# Stepwise substitutions in a minibinder against a TfoX domain-containing protein

The target is a TfoX domain-containing protein from Xanthomonadales.

Target sequence: MLWQPAVRRSTMATGRDFVDHVIEQSGLAARLSARSMFGEYALYLDETLVGYCADNSLYAKYVPQTAAVLEGLPRQPLYPGSKPHALLDELLDEPQRLRELLLALHARLPPPVPRAASRGQRGARGPRR

Starting binder sequence: QTYLEAAAEYFKEKYIGRKYISDDEEVKGKKATGIKLEDSNLTFSFENVDKPLTYDLKALGLI

Modelled complex:
Amino acid sequence: MLWQPAVRRSTMATGRDFVDHVIEQSGLAARLSARSMFGEYALYLDETLVGYCADNSLYAKYVPQTAAVLEGLPRQPLYPGSKPHALLDELLDEPQRLRELLLALHARLPPPVPRAASRGQRGARGPRR
Amino acid sequence: QTYLEAAAEYFKEKYIGRKYISDDEEVKGKKATGIKLEDSNLTFSFENVDKPLTYDLKALGLI
Repeated sequence: MLWQPAVRRSTMATGRDFVDHVIEQSGLAARLSARSMFGEYALYLDETLVGYCADNSLYAKYVPQTAAVLEGLPRQPLYPGSKPHALLDELLDEPQRLRELLLALHARLPPPVPRAASRGQRGARGPRR
Repeated sequence: QTYLEAAAEYFKEKYIGRKYISDDEEVKGKKATGIKLEDSNLTFSFENVDKPLTYDLKALGLI
């Protein structure tokens, strides 16, 4: 049995140092940002969701629009029960390939939308908009 | 068990009674006291915080 969710996974998260490493390796620090997502991170390129960091691994958003540029990369869930996405860990040591892939994802994904996380019915966002 | 039920179980196991990791200063380090998943919305309630924090898992591409 390779997986026992309650016992092995109770401490899983992504460290901020891993996120910083991804952004540094991407060469896109002015445009690529990370938002907290229940102990993991969602990655936005110019406010477009392009990927994730989960359990200190890097993922690309896998949808029909991005499937062709992600061909050949393994796919796996971010956590038990999530939709699978393309694993990009092998690209962390290939900065040019990582950069080009992230830009290709951005070019194929819809324009920015309102943030996926919210504070219920609060009238303000912090900081404002 | 559905993907939604598996996700709810995972997040309850991970966060209930523990400090939440977040960039959001209102909830950073607060204990999660409740977690629910309705449709595509994962909602955390926290000690001493007025409003819950909700993630749209479909908009995040996770379901």

All structures and outcomes here are computed rather than measured, and real binding may differ.

## Step 1: Y3S and Y55I

With Y3S and Y55I installed, the binder is predicted to be inferior to the starting design, which remains the current lead. Binder Tyr55 rests against target Met37 and Phe38, whereas the smaller isoleucine reaches only Phe38. Binder position 3, in the helix, just grazes the target before and after. The pose shifts, and the loss of aromatic surface at position 55 is a plausible cause of the decline.

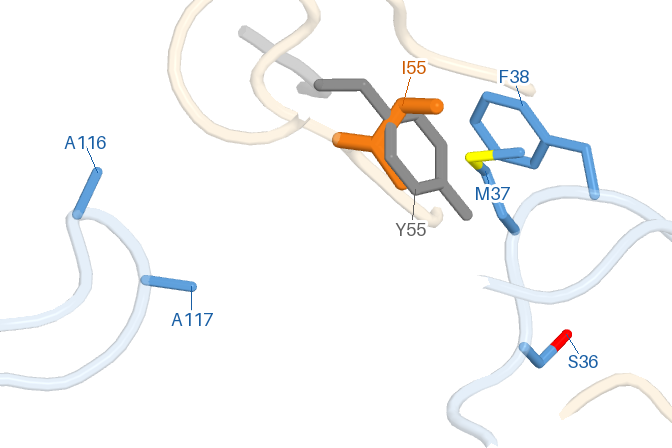
Y55I near target Met37 and Phe38, with the old side chain in gray, the new one in orange and target residues in blue. Throughout, dashed lines are the polar contacts of just the one model drawn; the text follows the consensus of the predictions, so the two can differ.

## Step 2: F11Y and L62M

In this model, F11Y and L62M appear to leave the binder worse at binding the target. In the binder's helix, Phe11 touches target Phe38 and Tyr79, but tyrosine keeps only Phe38 as the pose shifts. Binder Met62 picks up target Tyr79 while losing the backbone hydrogen bond that Leu62 makes with target Lys83. Either change could be responsible.

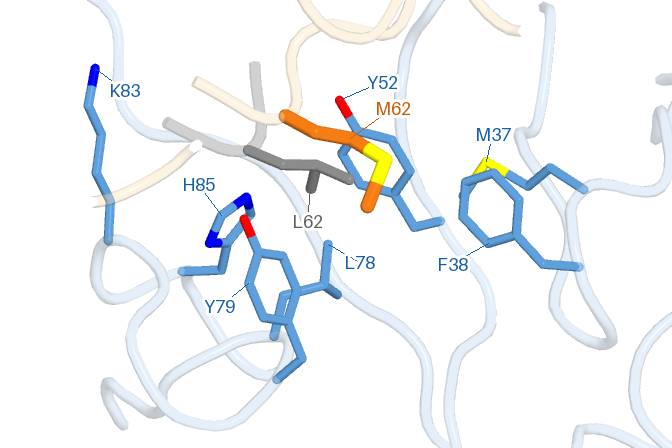
L62M with target Met37, Phe38, Tyr52, Tyr79 and Lys83.

## Step 3: Y3H, A7L and L60E

The predicted effect of Y3H, A7L and L60E is a large drop in target engagement, and no reliable pose emerges. In the current lead, binder Ala7 lies against target Tyr79 and binder Leu60 against target Met37. Leucine may crowd the first site, and glutamate would bring a charge to the nonpolar second one.

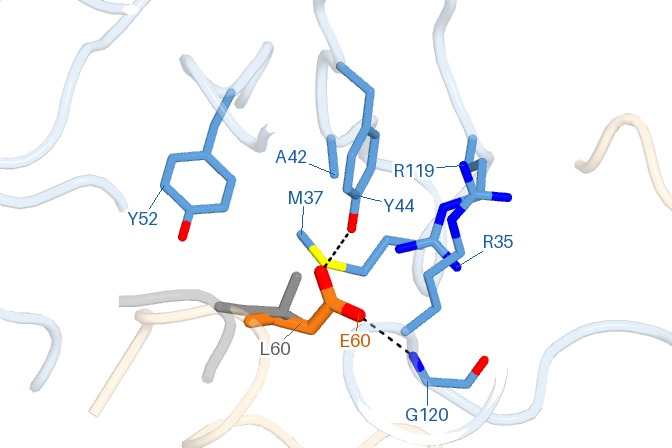
L60E with target Arg35, Met37 and Tyr52.

## Step 4: E13R and R18L

With E13R and R18L installed, the binder is expected to be weaker. Binder position 13 has no lasting target contact either way. On the binder's first strand, Leu18 settles against target Thr11 and Met12, where Arg18 only brushes target Ser10. The pose shifts, however, and binder Lys14 loses its hydrogen bond to the target Met12 backbone. A local gain in packing can come with losses elsewhere.

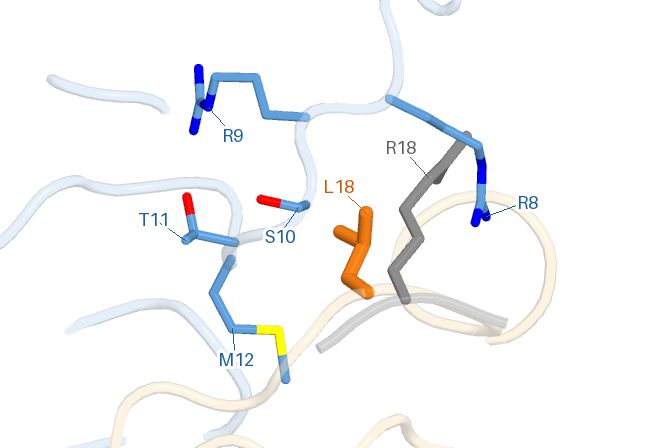
R18L near target Ser10, Thr11 and Met12, with the old binder laid onto the new pose.

## Step 5: Y10V and G61I

In this model, Y10V and G61I appear to leave the binder far worse at binding, with no dependable pose. In the current lead, binder Tyr10 covers target Tyr79 and Pro80, a surface valine is probably too short to span. Binder Gly61 hydrogen-bonds through its backbone to target His85, and a branched residue may restrict that loop.

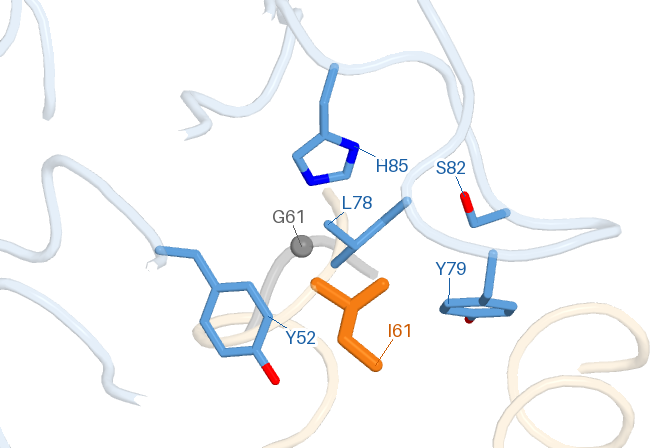
G61I with target Tyr52, Tyr79 and His85.

## Step 6: Y3S and I63Q

Y3S and I63Q are predicted to improve target engagement, and this variant becomes the current lead. Binder Tyr3 only skims target Gly81, but in a shifted pose Ser3 hydrogen-bonds to target Tyr79 through both backbone and side chain. At the binder's tail, Gln63 makes a backbone hydrogen bond to target Lys61, replacing a glancing contact with target Lys83. Small or polar residues may suit these edges, although Y3S makes no such bonds in step 1, so its effect seems to depend on context.

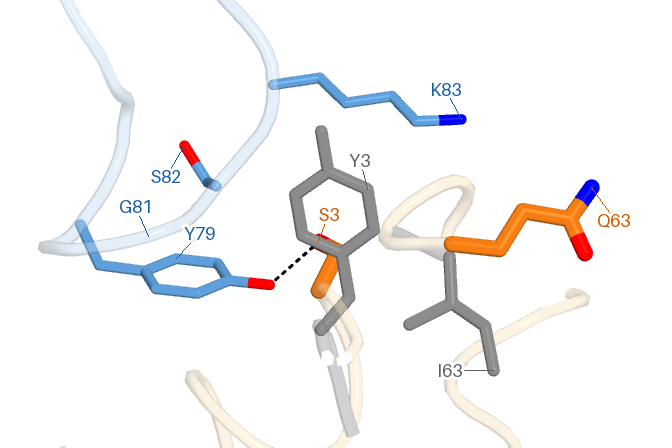
Y3S and I63Q near target Tyr79, Gly81 and Lys83, with the old binder laid onto the new pose.

## Step 7: Y20F and D50S

With Y20F and D50S installed, the binder is predicted to be about equivalent, and the current lead stays. Binder Phe20 still packs against target Phe38 but lacks the hydroxyl that bonds to its backbone, which suggests the ring matters more. Binder position 50 stays clear of the target.

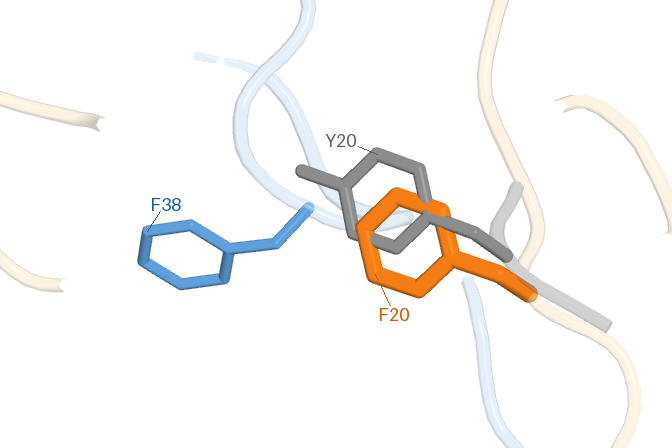
Y20F beside target Phe38.

## Step 8: E38K and D50S

In this model, E38K and D50S appear to leave the binder better at binding, and both are carried forward. Neither binder position touches the target consistently, and binder Glu26 even loses its salt bridge to target Arg122. The contacts do not explain the gain.

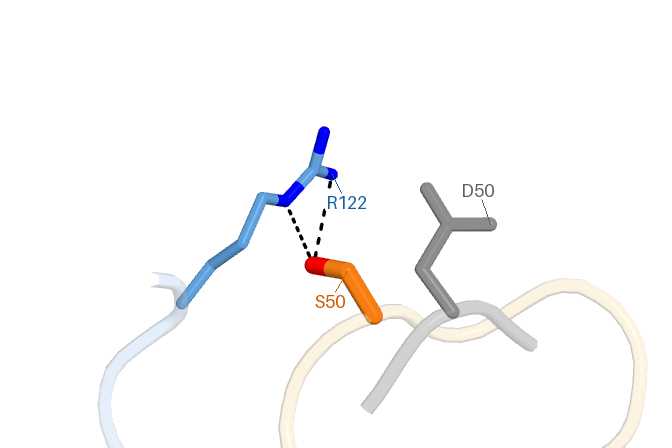
D50S with target Arg122.

## Step 9: R18H, L53Q and L62M

The computed effect of R18H, L53Q and L62M is much poorer engagement than the current lead. Binder Leu62 leans on target Tyr52, while methionine moves to target Met37. Binder positions 18 and 53 make no stable target contact, yet binder Ile21 loses its backbone hydrogen bond with target Gly39. L62M has now appeared in two setbacks, though never alone.

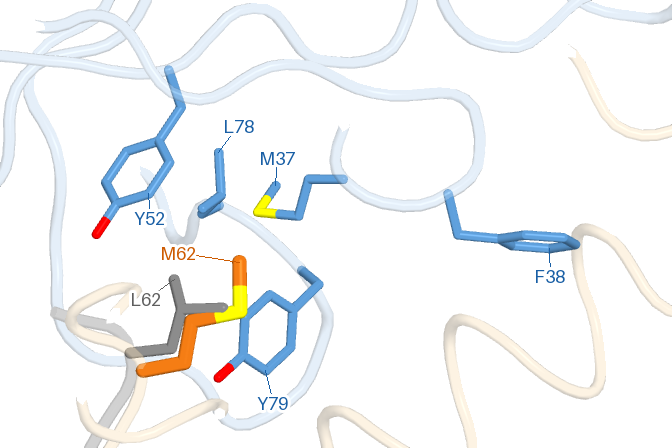
L62M with target Met37, Phe38 and Tyr52.

## Step 10: K14M and A59G

With K14M and A59G installed, the binder is predicted to be far inferior. Binder Lys14 forms a salt bridge with target Glu40 and a hydrogen bond to the target Met12 backbone. Methionine has similar reach but no charged amine, and it makes neither interaction. Binder position 59 hardly meets the target either way, so the missing charge is the likelier cause, though glycine could also loosen the loop.

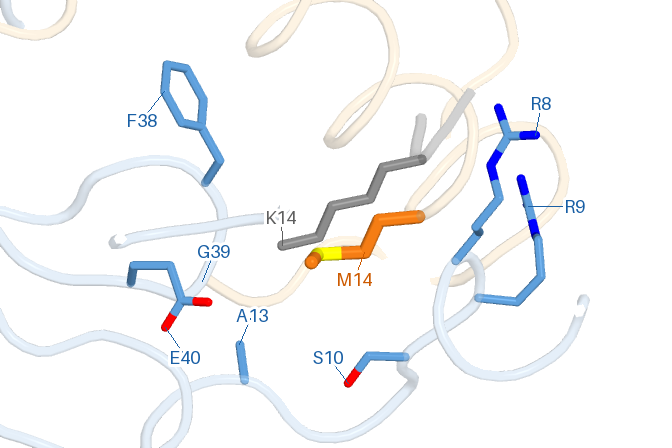
K14M with target Phe38, Gly39 and Glu40.

## Step 11: D24P, V27A and L53M

In this model, D24P, V27A and L53M appear to leave the binder much worse at binding. None of the original residues holds a steady target contact, and among the new ones only Pro24 grazes target Ser36. The pose shifts and binder Ile21 lets go of target Gly39. Proline's rigid backbone may reshape the loop that contains both binder residues.

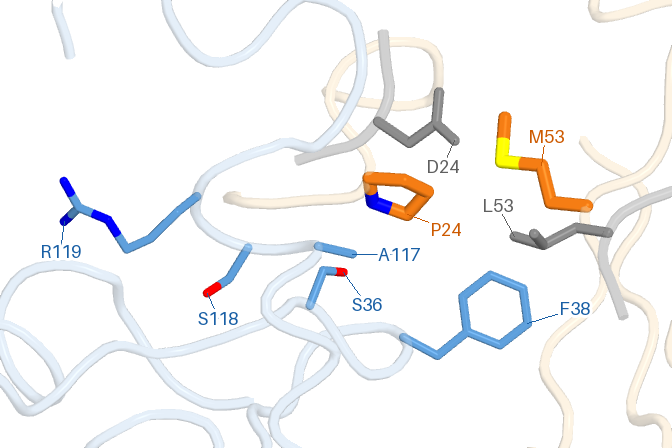
D24P and L53M with target Ser36, Phe38 and Arg119.

## Step 12: A6S and Y10D

A6S and Y10D are predicted to reduce target engagement sharply. Binder Ala6 sits against target Gly81, a contact serine loses. Binder Tyr10 spans target Met12, Tyr79 and Pro80, whereas aspartate retains only Pro80, and the pose shifts. Together with step 5, this suggests that position 10 needs a large ring.

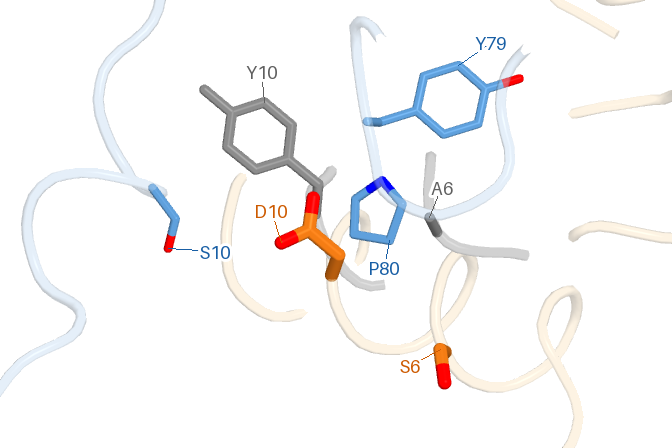
Y10D and A6S near target Ser10, Tyr79 and Pro80, with the old binder laid onto the new pose.

## Step 13: Y15D, Y20F and I21N

With Y15D, Y20F and I21N installed, the binder is predicted to be superior, and it takes over as the current lead. Binder Asp15 gives up the tyrosine's hydrogen bonds to the backbone of target Phe38 and Gly39, while binder Phe20 stays against Phe38. Binder Asn21 exchanges the isoleucine's hold on target Gly39 for a hydrogen bond to target Tyr41.

Elsewhere, binder Phe11 gains packing against target Glu40 and Tyr79, and binder Asp23 bonds to the target Ser36 backbone. Removing a bulky ring may let neighboring residues fit better, but no single substitution can be credited.

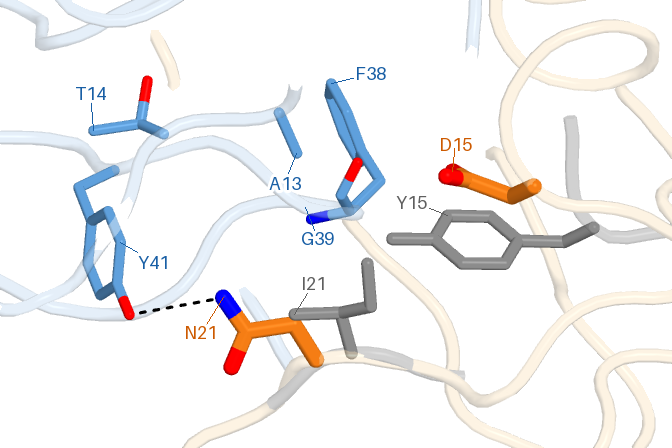
I21N and Y15D with target Phe38, Gly39 and Tyr41.

## Step 14: F11I, K51Q and D56W

In this model, F11I, K51Q and D56W appear to leave the binder far worse at binding, without a trustworthy pose. In the current lead, binder Phe11 touches target Phe38, Glu40 and Tyr79, and binder Asp56 pairs its backbone with target Ala116. Losing the ring or crowding that pairing could outweigh any relief from removing binder Lys51's positive charge near target Arg122.

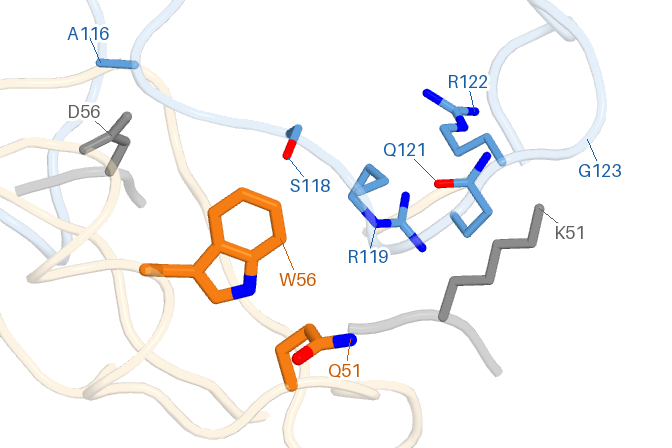
K51Q and D56W near target Ala116, Arg119 and Arg122, with the variant laid onto the earlier design's pose.

## Step 15: A6L and A59K

The predicted effect of A6L and A59K is reduced engagement, with a shifted pose. Binder Ala6 fits against target Gly81, which leucine only brushes. Binder Ala59 rests on target Ala116, whereas lysine brings a positive charge close to target Arg115. Bulk at the first site and repulsion at the second could both contribute.

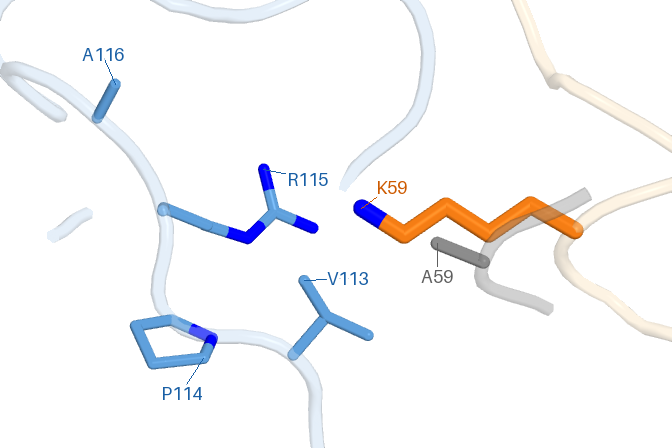
A59K with target Arg115 and Ala116.

## Step 16: L4E, A7S and D15Y

With L4E, A7S and D15Y installed, the binder is expected to be inferior. Binder Glu4 loses the leucine's faint contact with target Tyr79. Binder Ser7 keeps its packing there and adds a hydrogen bond to the target Pro80 backbone, and the restored Tyr15 again engages target Phe38. Yet the pose shifts, and binder Ser3, Ala6 and Phe11 each lose an interaction, so the new bonds may come at the expense of the helix's overall fit.

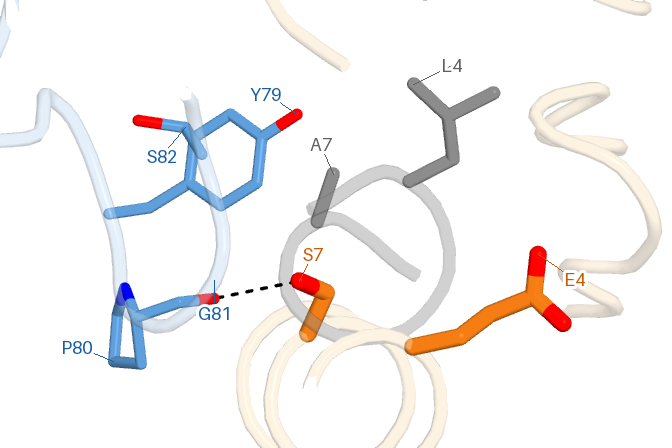
A7S and L4E with target Tyr79, Pro80 and Gly81.

## Step 17: N21Q and F44Y

In this model, N21Q and F44Y appear to leave the binder worse at binding. Glutamine is one methylene longer than binder Asn21 and misses the hydrogen bond to target Tyr41, suggesting that length matters here. Binder position 44 packs against target Phe38 with either ring, although the added hydroxyl may carry its own cost.

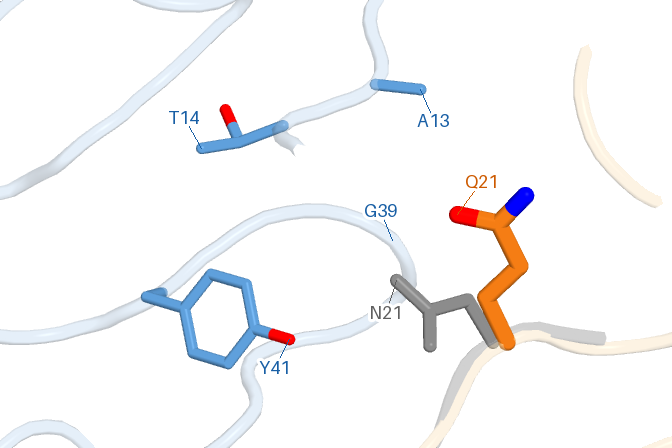
N21Q with target Ala13, Gly39 and Tyr41.

## Step 18: F11L and Y55W

F11L and Y55W are predicted to reduce engagement relative to the current lead. Binder Leu11 keeps target Phe38 but loses Glu40 and Tyr79. Binder Trp55 still covers target Met37 and Phe38, but its hydrogen bond moves from the Phe38 backbone to that of target Ser36. The pose shifts and binder Asp23 loses its own hold on Ser36, perhaps displaced by the larger ring.

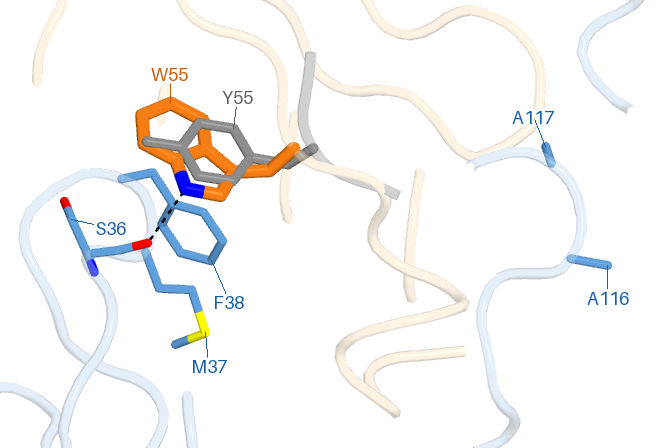
Y55W with target Ser36, Met37, Phe38 and Ala117.

## The resulting design

The best design comes from step 13 and carries Y3S, Y15D, Y20F, I21N, E38K, D50S and I63Q. It is predicted to bind far better than the starting design, and its interface is modelled with confidence.

Final binder sequence: QTSLEAAAEYFKEKDIGRKFNSDDEEVKGKKATGIKLKDSNLTFSFENVSKPLTYDLKALGLQ

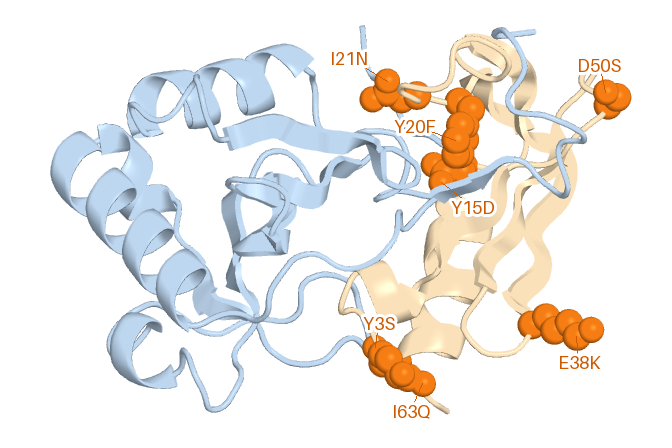
The whole final complex, with the target in pale blue, the binder in pale orange and side chains that differ from the start as orange spheres.

## What the target wants from a binder

The predictions favor a hydrophobic cluster around target Phe38, supplied by binder Phe11, Phe20, Leu42, Phe44, Tyr55, Leu57, Leu60 and Leu62. Along target Tyr79 to Gly81, they favor small residues at binder positions 3, 6 and 7, followed by the ring of Tyr10.

Polar contacts surround this core. Binder Lys14 complements target Glu40, Asn21 has the length to bond with target Tyr41, and Ser22 and Asp23 hold target Ser36. Binder Asp24 and Glu26 offer negative charges to target Arg119 and Arg122, while the backbone of binder Thr54 and Asp56 pairs with target Ser118 and Ala116.

The predictions disfavor replacing the aromatic residues at binder positions 10, 11 and 55, even with the other rings tried. They also argue against removing the charge at 14, adding bulk at 6, 7, 56 or 61, and placing lysine at 59 or glutamate at 60. Because every step combines substitutions, each of these preferences is an inference, best judged by how the whole interface responds.